Reading a nanobody's interface with a phage tail assembly protein

The starting design was a nanobody of 121 residues, modelled with its three CDR loops and a little of its framework against a mostly helical face of a phage tail assembly protein. Structures and the effects of all changes were computed, not measured. Numbering runs sequentially along each chain, with no antibody scheme.

Target sequence: MTTNTEKKIPTWLTLTDEGVTITLRYPTELNHVKTDKVVMRAPTVRDVRAAGAVSGGDAEKRELQLFSSLTEIPPGDLEGLKVVDYSRVQDGYFRMVEESEL

Starting nanobody: QVQLVESGGGLVQAGGSLRLSCAASGFTSSRYNVHWYRQAPGKEREWVAAIYVPRGITHYADSVKGRFTISRDNAKNTVYLQMNSLKPEDTAVYYCNVYDLSTEDGDEEYWGQGTQVTVSS

Predicted structure:
Amino acid sequence: MTTNTEKKIPTWLTLTDEGVTITLRYPTELNHVKTDKVVMRAPTVRDVRAAGAVSGGDAEKRELQLFSSLTEIPPGDLEGLKVVDYSRVQDGYFRMVEESEL
Amino acid sequence: QVQLVESGGGLVQAGGSLRLSCAASGFTSSRYNVHWYRQAPGKEREWVAAIYVPRGITHYADSVKGRFTISRDNAKNTVYLQMNSLKPEDTAVYYCNVYDLSTEDGDEEYWGQGTQVTVSS
């Protein structure tokens, strides 16, 4: 019997109609604006394919390109996030695309 | 009580290899990132590598990419840093850091004590 544990949504993550909003622990300059929130839309199959096409088989580059497309933040700016904040963006993405427990 | 224990440091000649371990105890989260940092004498702490544990996705600092590999053993709750082609510039105390993404506040962070790596020429 699988235990039904309700997943807790951390305070830094907000679900929206179009995707998620991630609150940064360390506000940083993204798109030339000091920002404390990152808005990420839900990916389409086209988004995933496009990121793969420009990545040359490099999984790290694929992730950055995909996140860049979904957030409209340049990959270089995403690389400028503090590590904890990139971790939040990453976890927000995977929480968003994971449906339910199987 | 969560505890992180690093091991595997030591003295090695340039071009050699070491494998560092970060073993976690008292930690049951399935959503977390593990990072390796290092600090050389007289320098600021430098981020080295990270692994996003739910998916095994890794990232590396440019200075170590291609030479270092971060990996995990979920059965042992242990993360490794395989360091190859070591250079004297890699000499530092290496620290394991865990950021637990599963907590409501998202601010549970743990550090190990560090392990010394010395690379001689």
């Amino acid at each position: 019997m699988t235990t039904n544990t309700e997943k807790k949504i951390p305070t830094w993550l907000t679900l929206t109609d179009e995707g998620v909003t991630i609150t940064l622990r360390y506000p940083t300059e993204l798109n030339h604006v000091k920002t404390d929130k990152v808005v990420m839309r839900a990916p389409t199959v086209r988004d995933v394919r496009a990121a793969g096409a420009v990545s040359g088989g490099d999984a790290e580059k694929r992730e950055l390109q995909l996140f860049s497309s979904l957030t409209e933040i340049p990959p270089g700016d995403l690389e400028g996030l503090k590590v904890v904040d990139y971790s939040r963006v990453q976890d927000g993405y995977f929480r968003m695309v994971e449906e339910s427990e199987l | 009580q969560v505890q992180l224990v690093e091991s595997g440091g030591g003295l090695v000649q340039a071009g050699g290899s070491l494998r560092l371990s970060c073993a976690a105890s008292g930690f049951t989260s399935s959503r977390y990132n593990v990072h390796w940092y290092r600090q050389a004498p007289g320098k600021e702490r430098e981020w080295v590598a990270a692994i996003y544990v739910p998916r095994g996705i890794t990232h590396y600092a440019d200075s170590v990419k291609g030479r270092f590999t971060i990996s995990r053993d979920n059965a042992k709750n242990t993360v490794y840093l395989q360091m190859n082609s070591l250079k004297p510039e890699d000499t530092a105390v290496y620290y394991c850091n865990v950021y637990d993404l599963s907590t409501e506040d998202g601010d549970e962070e743990y550090w190990g004590q560090g392990t010394q790596v010395t690379v001689s020429s």

The binder's H35 and W47 rested on target V83, while its N33, Y52, Y99 and L101 lined the helix from target V84 to R95. Binder R55 and I57 covered target F94. Around these, binder R31, R55 and K65 formed salt bridges, H59 hydrogen-bonded to target E63, and E104 met the backbone of target T11. Each round changed the best design so far, called the reference, and was compared with it.

Upon R55K/L101V, the first round's changes, the complex was predicted to form far less readily. R55 had lain against target F94 and paired with E98, while L101 had nestled against target S87 and D91. Lysine keeps the charge but lacks arginine's flat end, and valine has less reach than leucine. The variant had no reliable placement, so neither explanation could be checked.

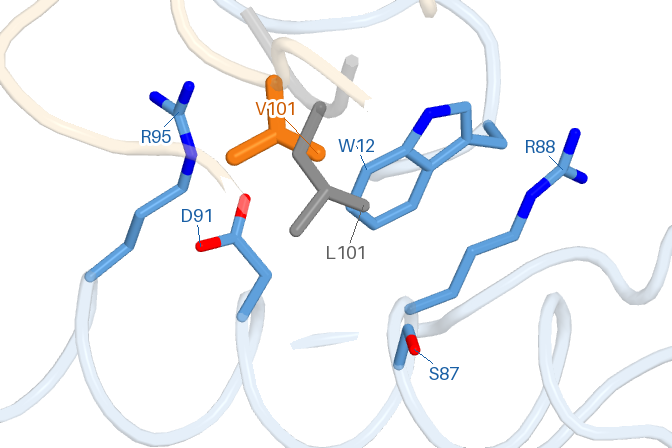
L101V near target W12, S87, D91 and R95, with the old side chain gray, the new one orange and target residues blue. Here and below, any dashes link polar atoms that lie close in one sampled model; the text goes by what most predictions agree on, which may be fewer bonds.

The Y52P variant, in round two, lost predicted strength against the reference. This CDR2 tyrosine had spread over target Q90, D91 and F94 and hydrogen-bonded to D91, whereas proline only grazed Q90. Binder I57 also left target F94 for A59 and E60, suggesting that the tyrosine helped position the loop as well as supplying contacts.

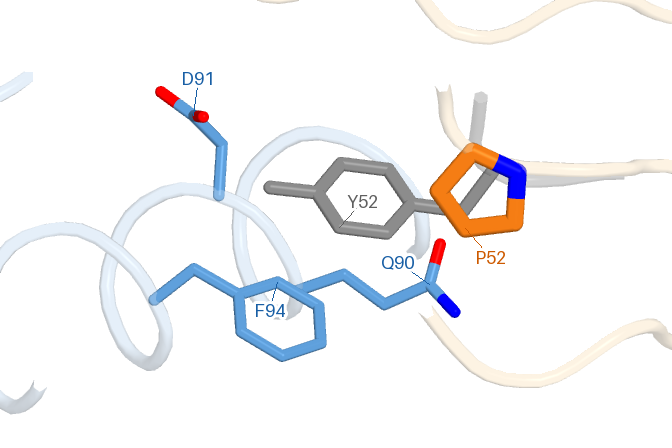
Y52P beside target Q90, D91 and F94.

For E109D in round three, the predicted binding verdict was favorable. Neither the glutamate nor the shorter aspartate touched the target consistently from this CDR3 position, so the contacts did not explain the gain. D109 was carried forward.

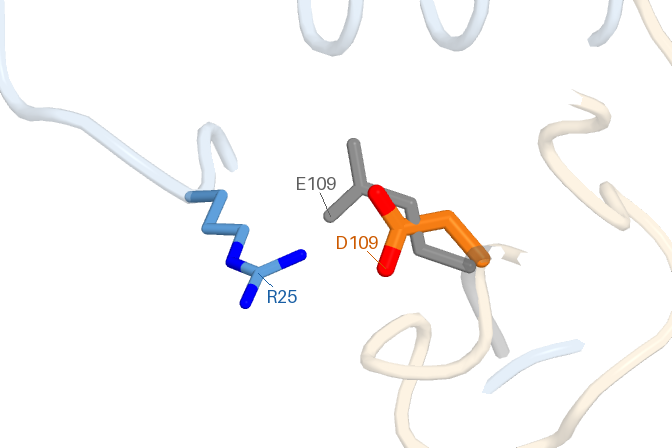
E109D with target R25.

Against the target, round four's L101M variant was predicted to perform worse than the reference. In the reference, L101 now touched target W12 as well as S87 and D91, with a backbone hydrogen bond to R95. Methionine kept all of these, and binder G106 added a backbone bond to target W12. The contacts therefore gave no clear reason, though leucine's branched, less flexible shape may have fitted better.

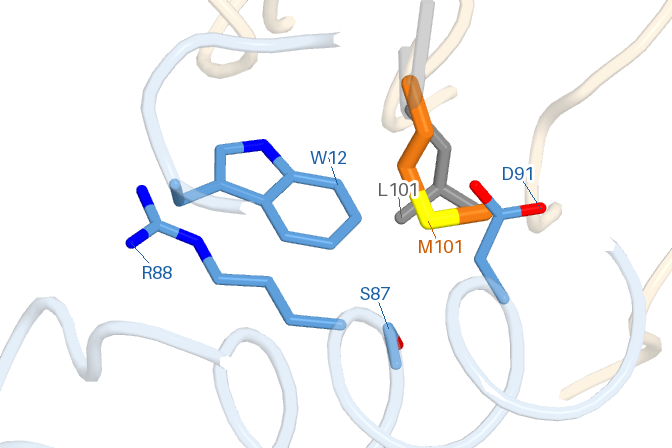
L101M among target W12, S87, R88 and D91.

Applied in round five, Y52T/Y99W was predicted to be highly detrimental to binding. Y52 had covered target Q90, D91 and F94, and Y99 in CDR3 had leaned on target V84 and S87 while hydrogen-bonding to R88. Threonine is much shorter than tyrosine, and tryptophan is bulkier and lacks the hydroxyl. Either could have mattered, but no dependable arrangement emerged to inspect.

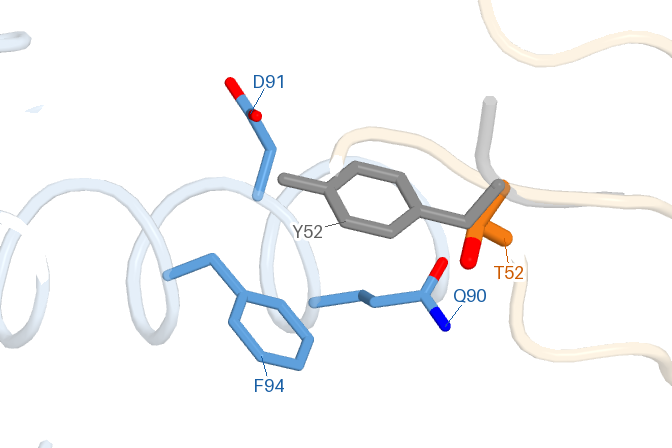
Y52T, overlaid on the earlier design's pose, with target Q90, D91 and F94.

With H59Y in round six, the complex was expected to form less readily. The CDR2 histidine had hydrogen-bonded to target E60 and E63 and sat against E60 and Y86. Tyrosine touched more, reaching target Q90 and keeping a bond to E63, but gave up the bond to E60. Bridging both acids may have been worth more than the added surface.

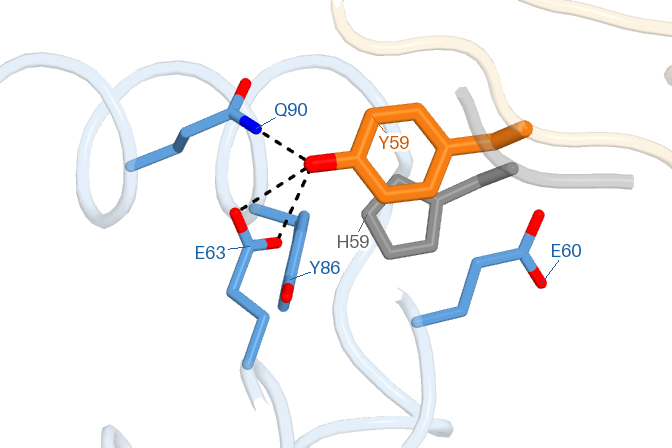
H59Y among target E60, E63, Y86 and Q90.

Round seven's Y99R/G106W variant lost a great deal of predicted strength and could not be placed with confidence. Arginine put a positive charge where Y99 had bonded to target R88, itself positive. Tryptophan replaced a flexible CDR3 glycine that had only skimmed target W12, R25 and R88. Repulsion and crowding were both plausible causes.

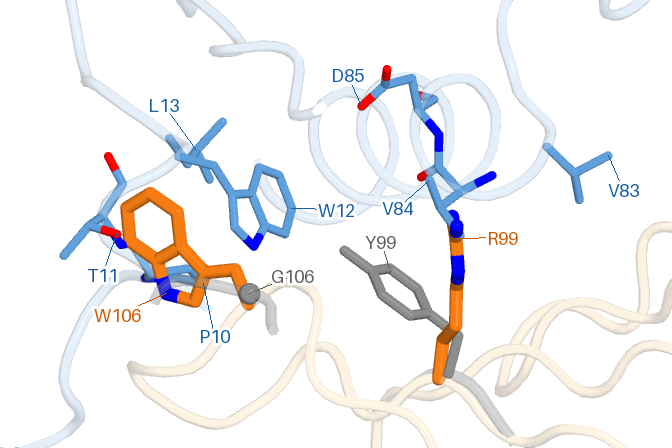
Y99R/G106W, overlaid on the earlier design's pose, near target T11, W12, V83 and V84.

For H59N/L101F in round eight, the computed verdict was strongly unfavorable, and the binding position was left uncertain. Asparagine may have been too short to span target E60 and E63 as H59 had. Phenylalanine brought a rigid ring to the site between target W12, S87 and D91, which may have lacked room for it.

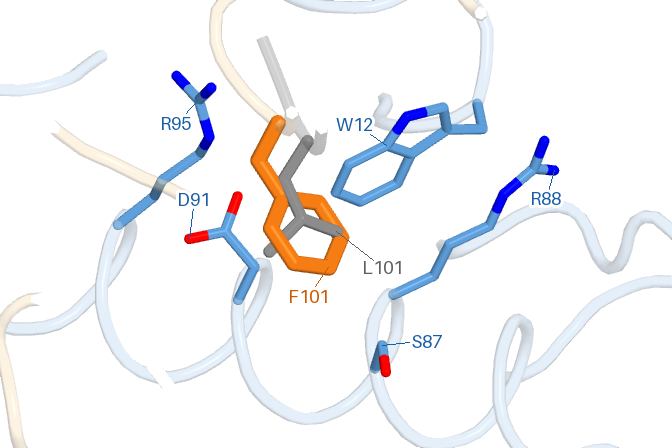
L101F, overlaid on the earlier design's pose, with target W12, S87, D91 and R95.

In round nine, the N33L/L101Y variant was predicted to perform far worse than the reference. N33 in CDR1 had hydrogen-bonded to target S87 and Q90, which a leucine side chain cannot do, and tyrosine again put a ring in place of L101. Without a trustworthy model of the complex, their effects could not be separated.

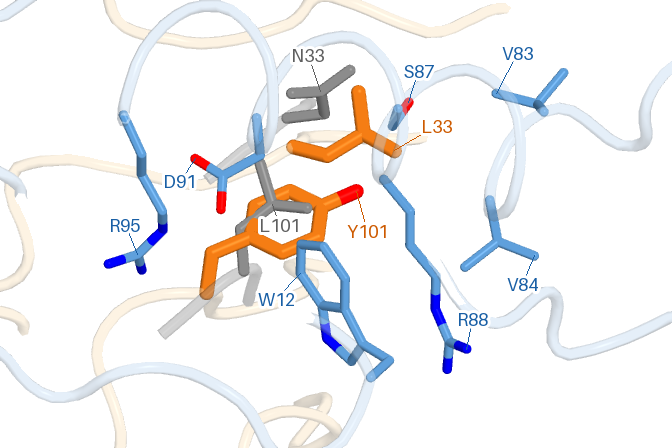
N33L/L101Y near target W12, V83, S87 and D91.

L101F/G106H, in round ten, was predicted to be very harmful to binding and yielded no convincing arrangement. Both changes added bulk near target W12, where L101 had packed and G106 had made only glancing contact. The results so far suggested a cramped site, although neither change was tried alone.

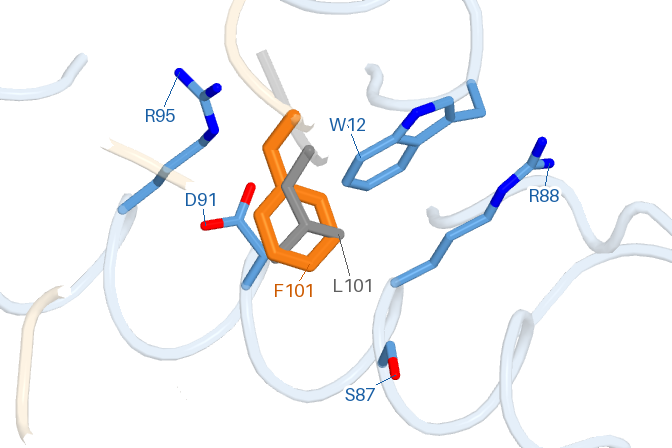
L101F beside target W12, S87, R88 and D91.

Upon R55Y/T103S in round eleven, the complex was predicted to form more readily. In CDR2, Y55 stayed on target F94 and replaced the salt bridge to E98 with a hydrogen bond. An aromatic ring may suit this phenylalanine, with the hydroxyl still serving the nearby acid. In CDR3, T103 had brushed target P10 and W12, and serine brushed only P10. Both changes were kept, their shares in the gain unknown.

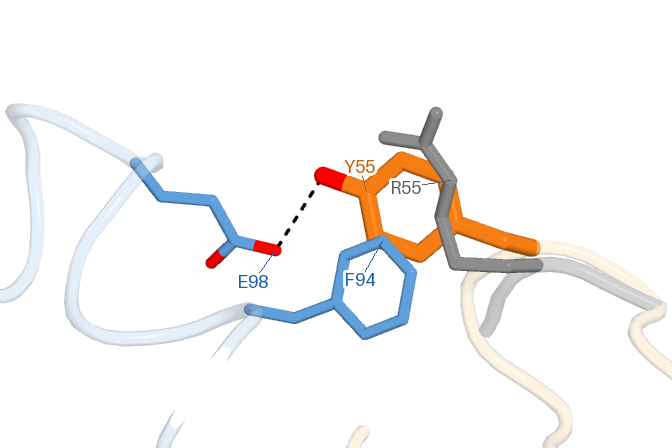
R55Y beside target F94 and E98.

The interaction made by round twelve's R31S/Y52N variant was predicted to be much weaker than the reference's. R31 in CDR1 had formed salt bridges with target D91 and E98, despite lying against the like-charged R95. Serine removed that charge, and asparagine removed the Y52 ring from target F94. No reliable placement was found, perhaps because both partners of target D91 in these two loops changed at once.

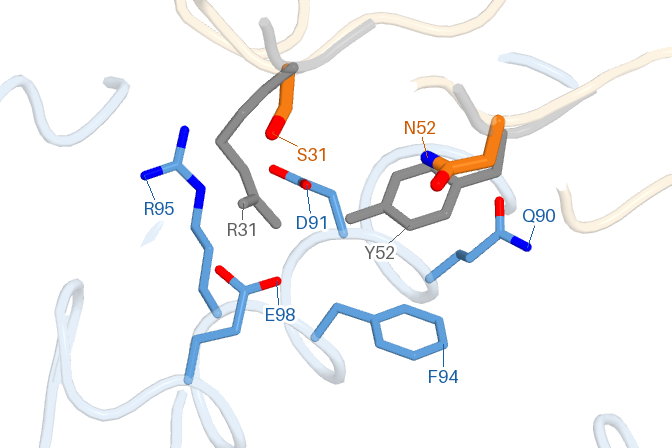
R31S/Y52N, overlaid on the earlier design's pose, with target D91, F94, R95 and E98.

For L101M/D107L in round thirteen, the predicted verdict was heavily unfavorable, with no credible position for the binder. D107 in CDR3 had paired with target R25 and R88, which leucine cannot do. L101M alone had been a smaller setback in an earlier reference, so losing this acid probably added to the cost.

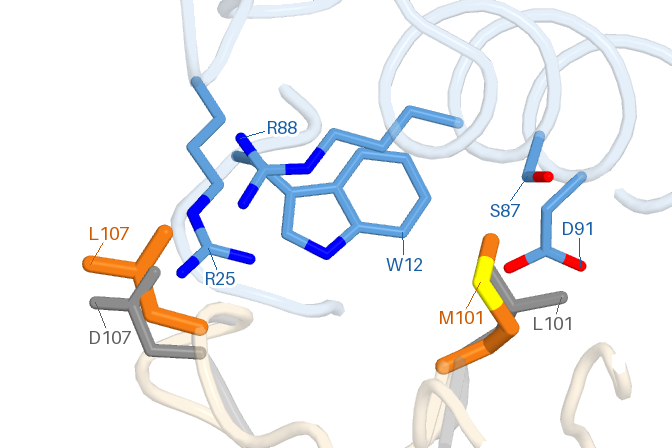
L101M/D107L near target W12, R25, R88 and D91.

Round fourteen's S102T/E104D variant was predicted to outperform the reference. Position 102 remained marginal, adding a light touch on target P10 to those on K8 and R95. E104 had rested on target K8 and met T11 backbone to backbone, whereas the shorter D104 settled against T11 and hydrogen-bonded to both its backbone and its side chain.

Other CDR3 contacts shifted too. Binder S103 gained a backbone bond to target W12, D105 took over target R88 from D107, and E108 paired with target R25. The pair may have reseated the loop, and both changes were carried forward.

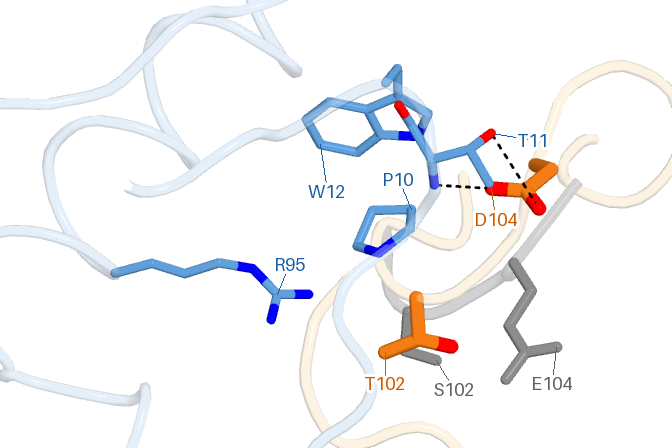
S102T/E104D near target P10, T11, W12 and R95, with the old binder overlaid on the new pose.

Applied in round fifteen, L101M/D104A was predicted to be severely detrimental. Methionine again kept leucine's contacts, but alanine touched target K8 and held T11 only through a backbone bond. The new contacts of binder S103, D105 and E108 vanished, while D107 engaged target W12, R25 and R88. This suggested that D104 had steadied the loop, though L101M could also have contributed.

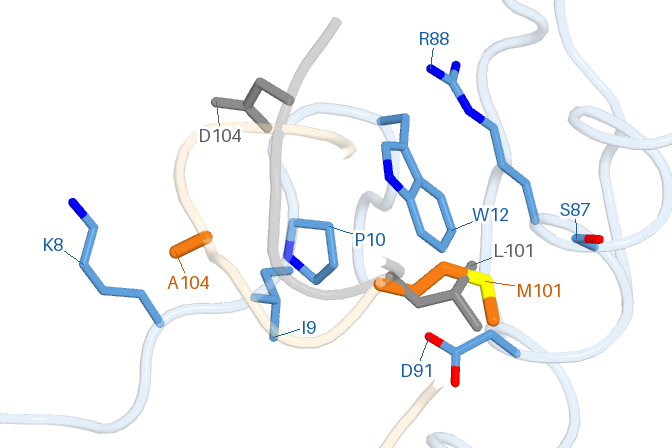
L101M/D104A near target K8, P10, W12 and D91.

With Y55R/D104E in round sixteen, the complex was expected to form far less readily. Both changes restored starting residues. R55 regained its salt bridge to target E98, but E104 kept only a backbone bond to target T11. Binder D107 picked up target R25, while the D105 bridge to R88, the E108 bridge to R25 and the H59 bond to E60 were lost. Y55, D104 or both had evidently mattered.

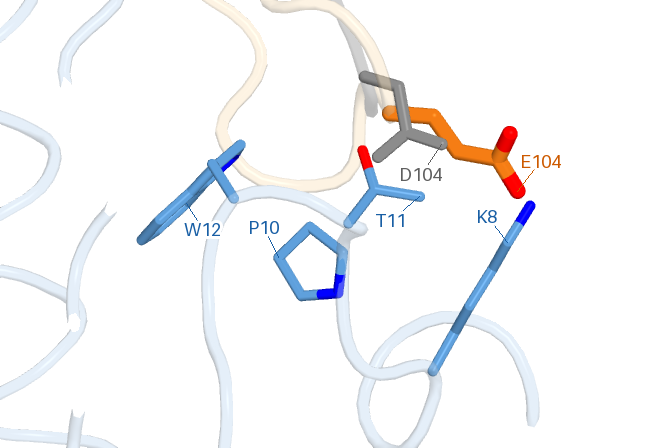
D104E beside target K8, P10, T11 and W12.

The best design was therefore that of round fourteen, carrying R55Y/S102T/T103S/E104D/E109D. It was predicted to bind far better than the start, with moderate confidence in the modelled interface.

Final nanobody: QVQLVESGGGLVQAGGSLRLSCAASGFTSSRYNVHWYRQAPGKEREWVAAIYVPYGITHYADSVKGRFTISRDNAKNTVYLQMNSLKPEDTAVYYCNVYDLTSDDGDEDYWGQGTQVTVSS

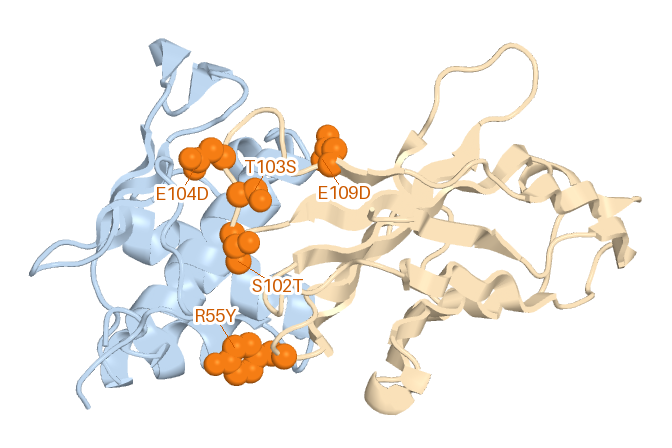
The whole final complex, with the target pale blue, the binder pale orange and the side chains that differ from the start as orange spheres.

On the target's helical face, the predictions favored tyrosine at binder position 52 across Q90, D91 and F94, leucine at 101 between W12, S87 and D91, and histidine at 59 between E60 and E63. Those preferences were each tested by a single change. With evidence only from paired changes, they favored a tyrosine at 55 for target F94 and E98, a positive R31 for D91 and E98, a polar N33 for S87, and Y99 for V84 and R88. Binder H35 and W47 on target V83, I57 on F94 and K65 on E60 completed the interface but were never varied.

Toward the target's loops, the predictions favored a short acid at binder position 104 for T11 and an acidic CDR3 facing R25 and the helical R88, supplied in the end by D105 and E108. Aspartate at 109 helped for reasons the contacts did not reveal. The changes to avoid, by these predictions, were shrinking Y52, replacing H59 or L101 even with residues that keep or add contacts, and, less certainly, adding bulk at 99 or 106 or stripping the charge from 31, 104 or 107.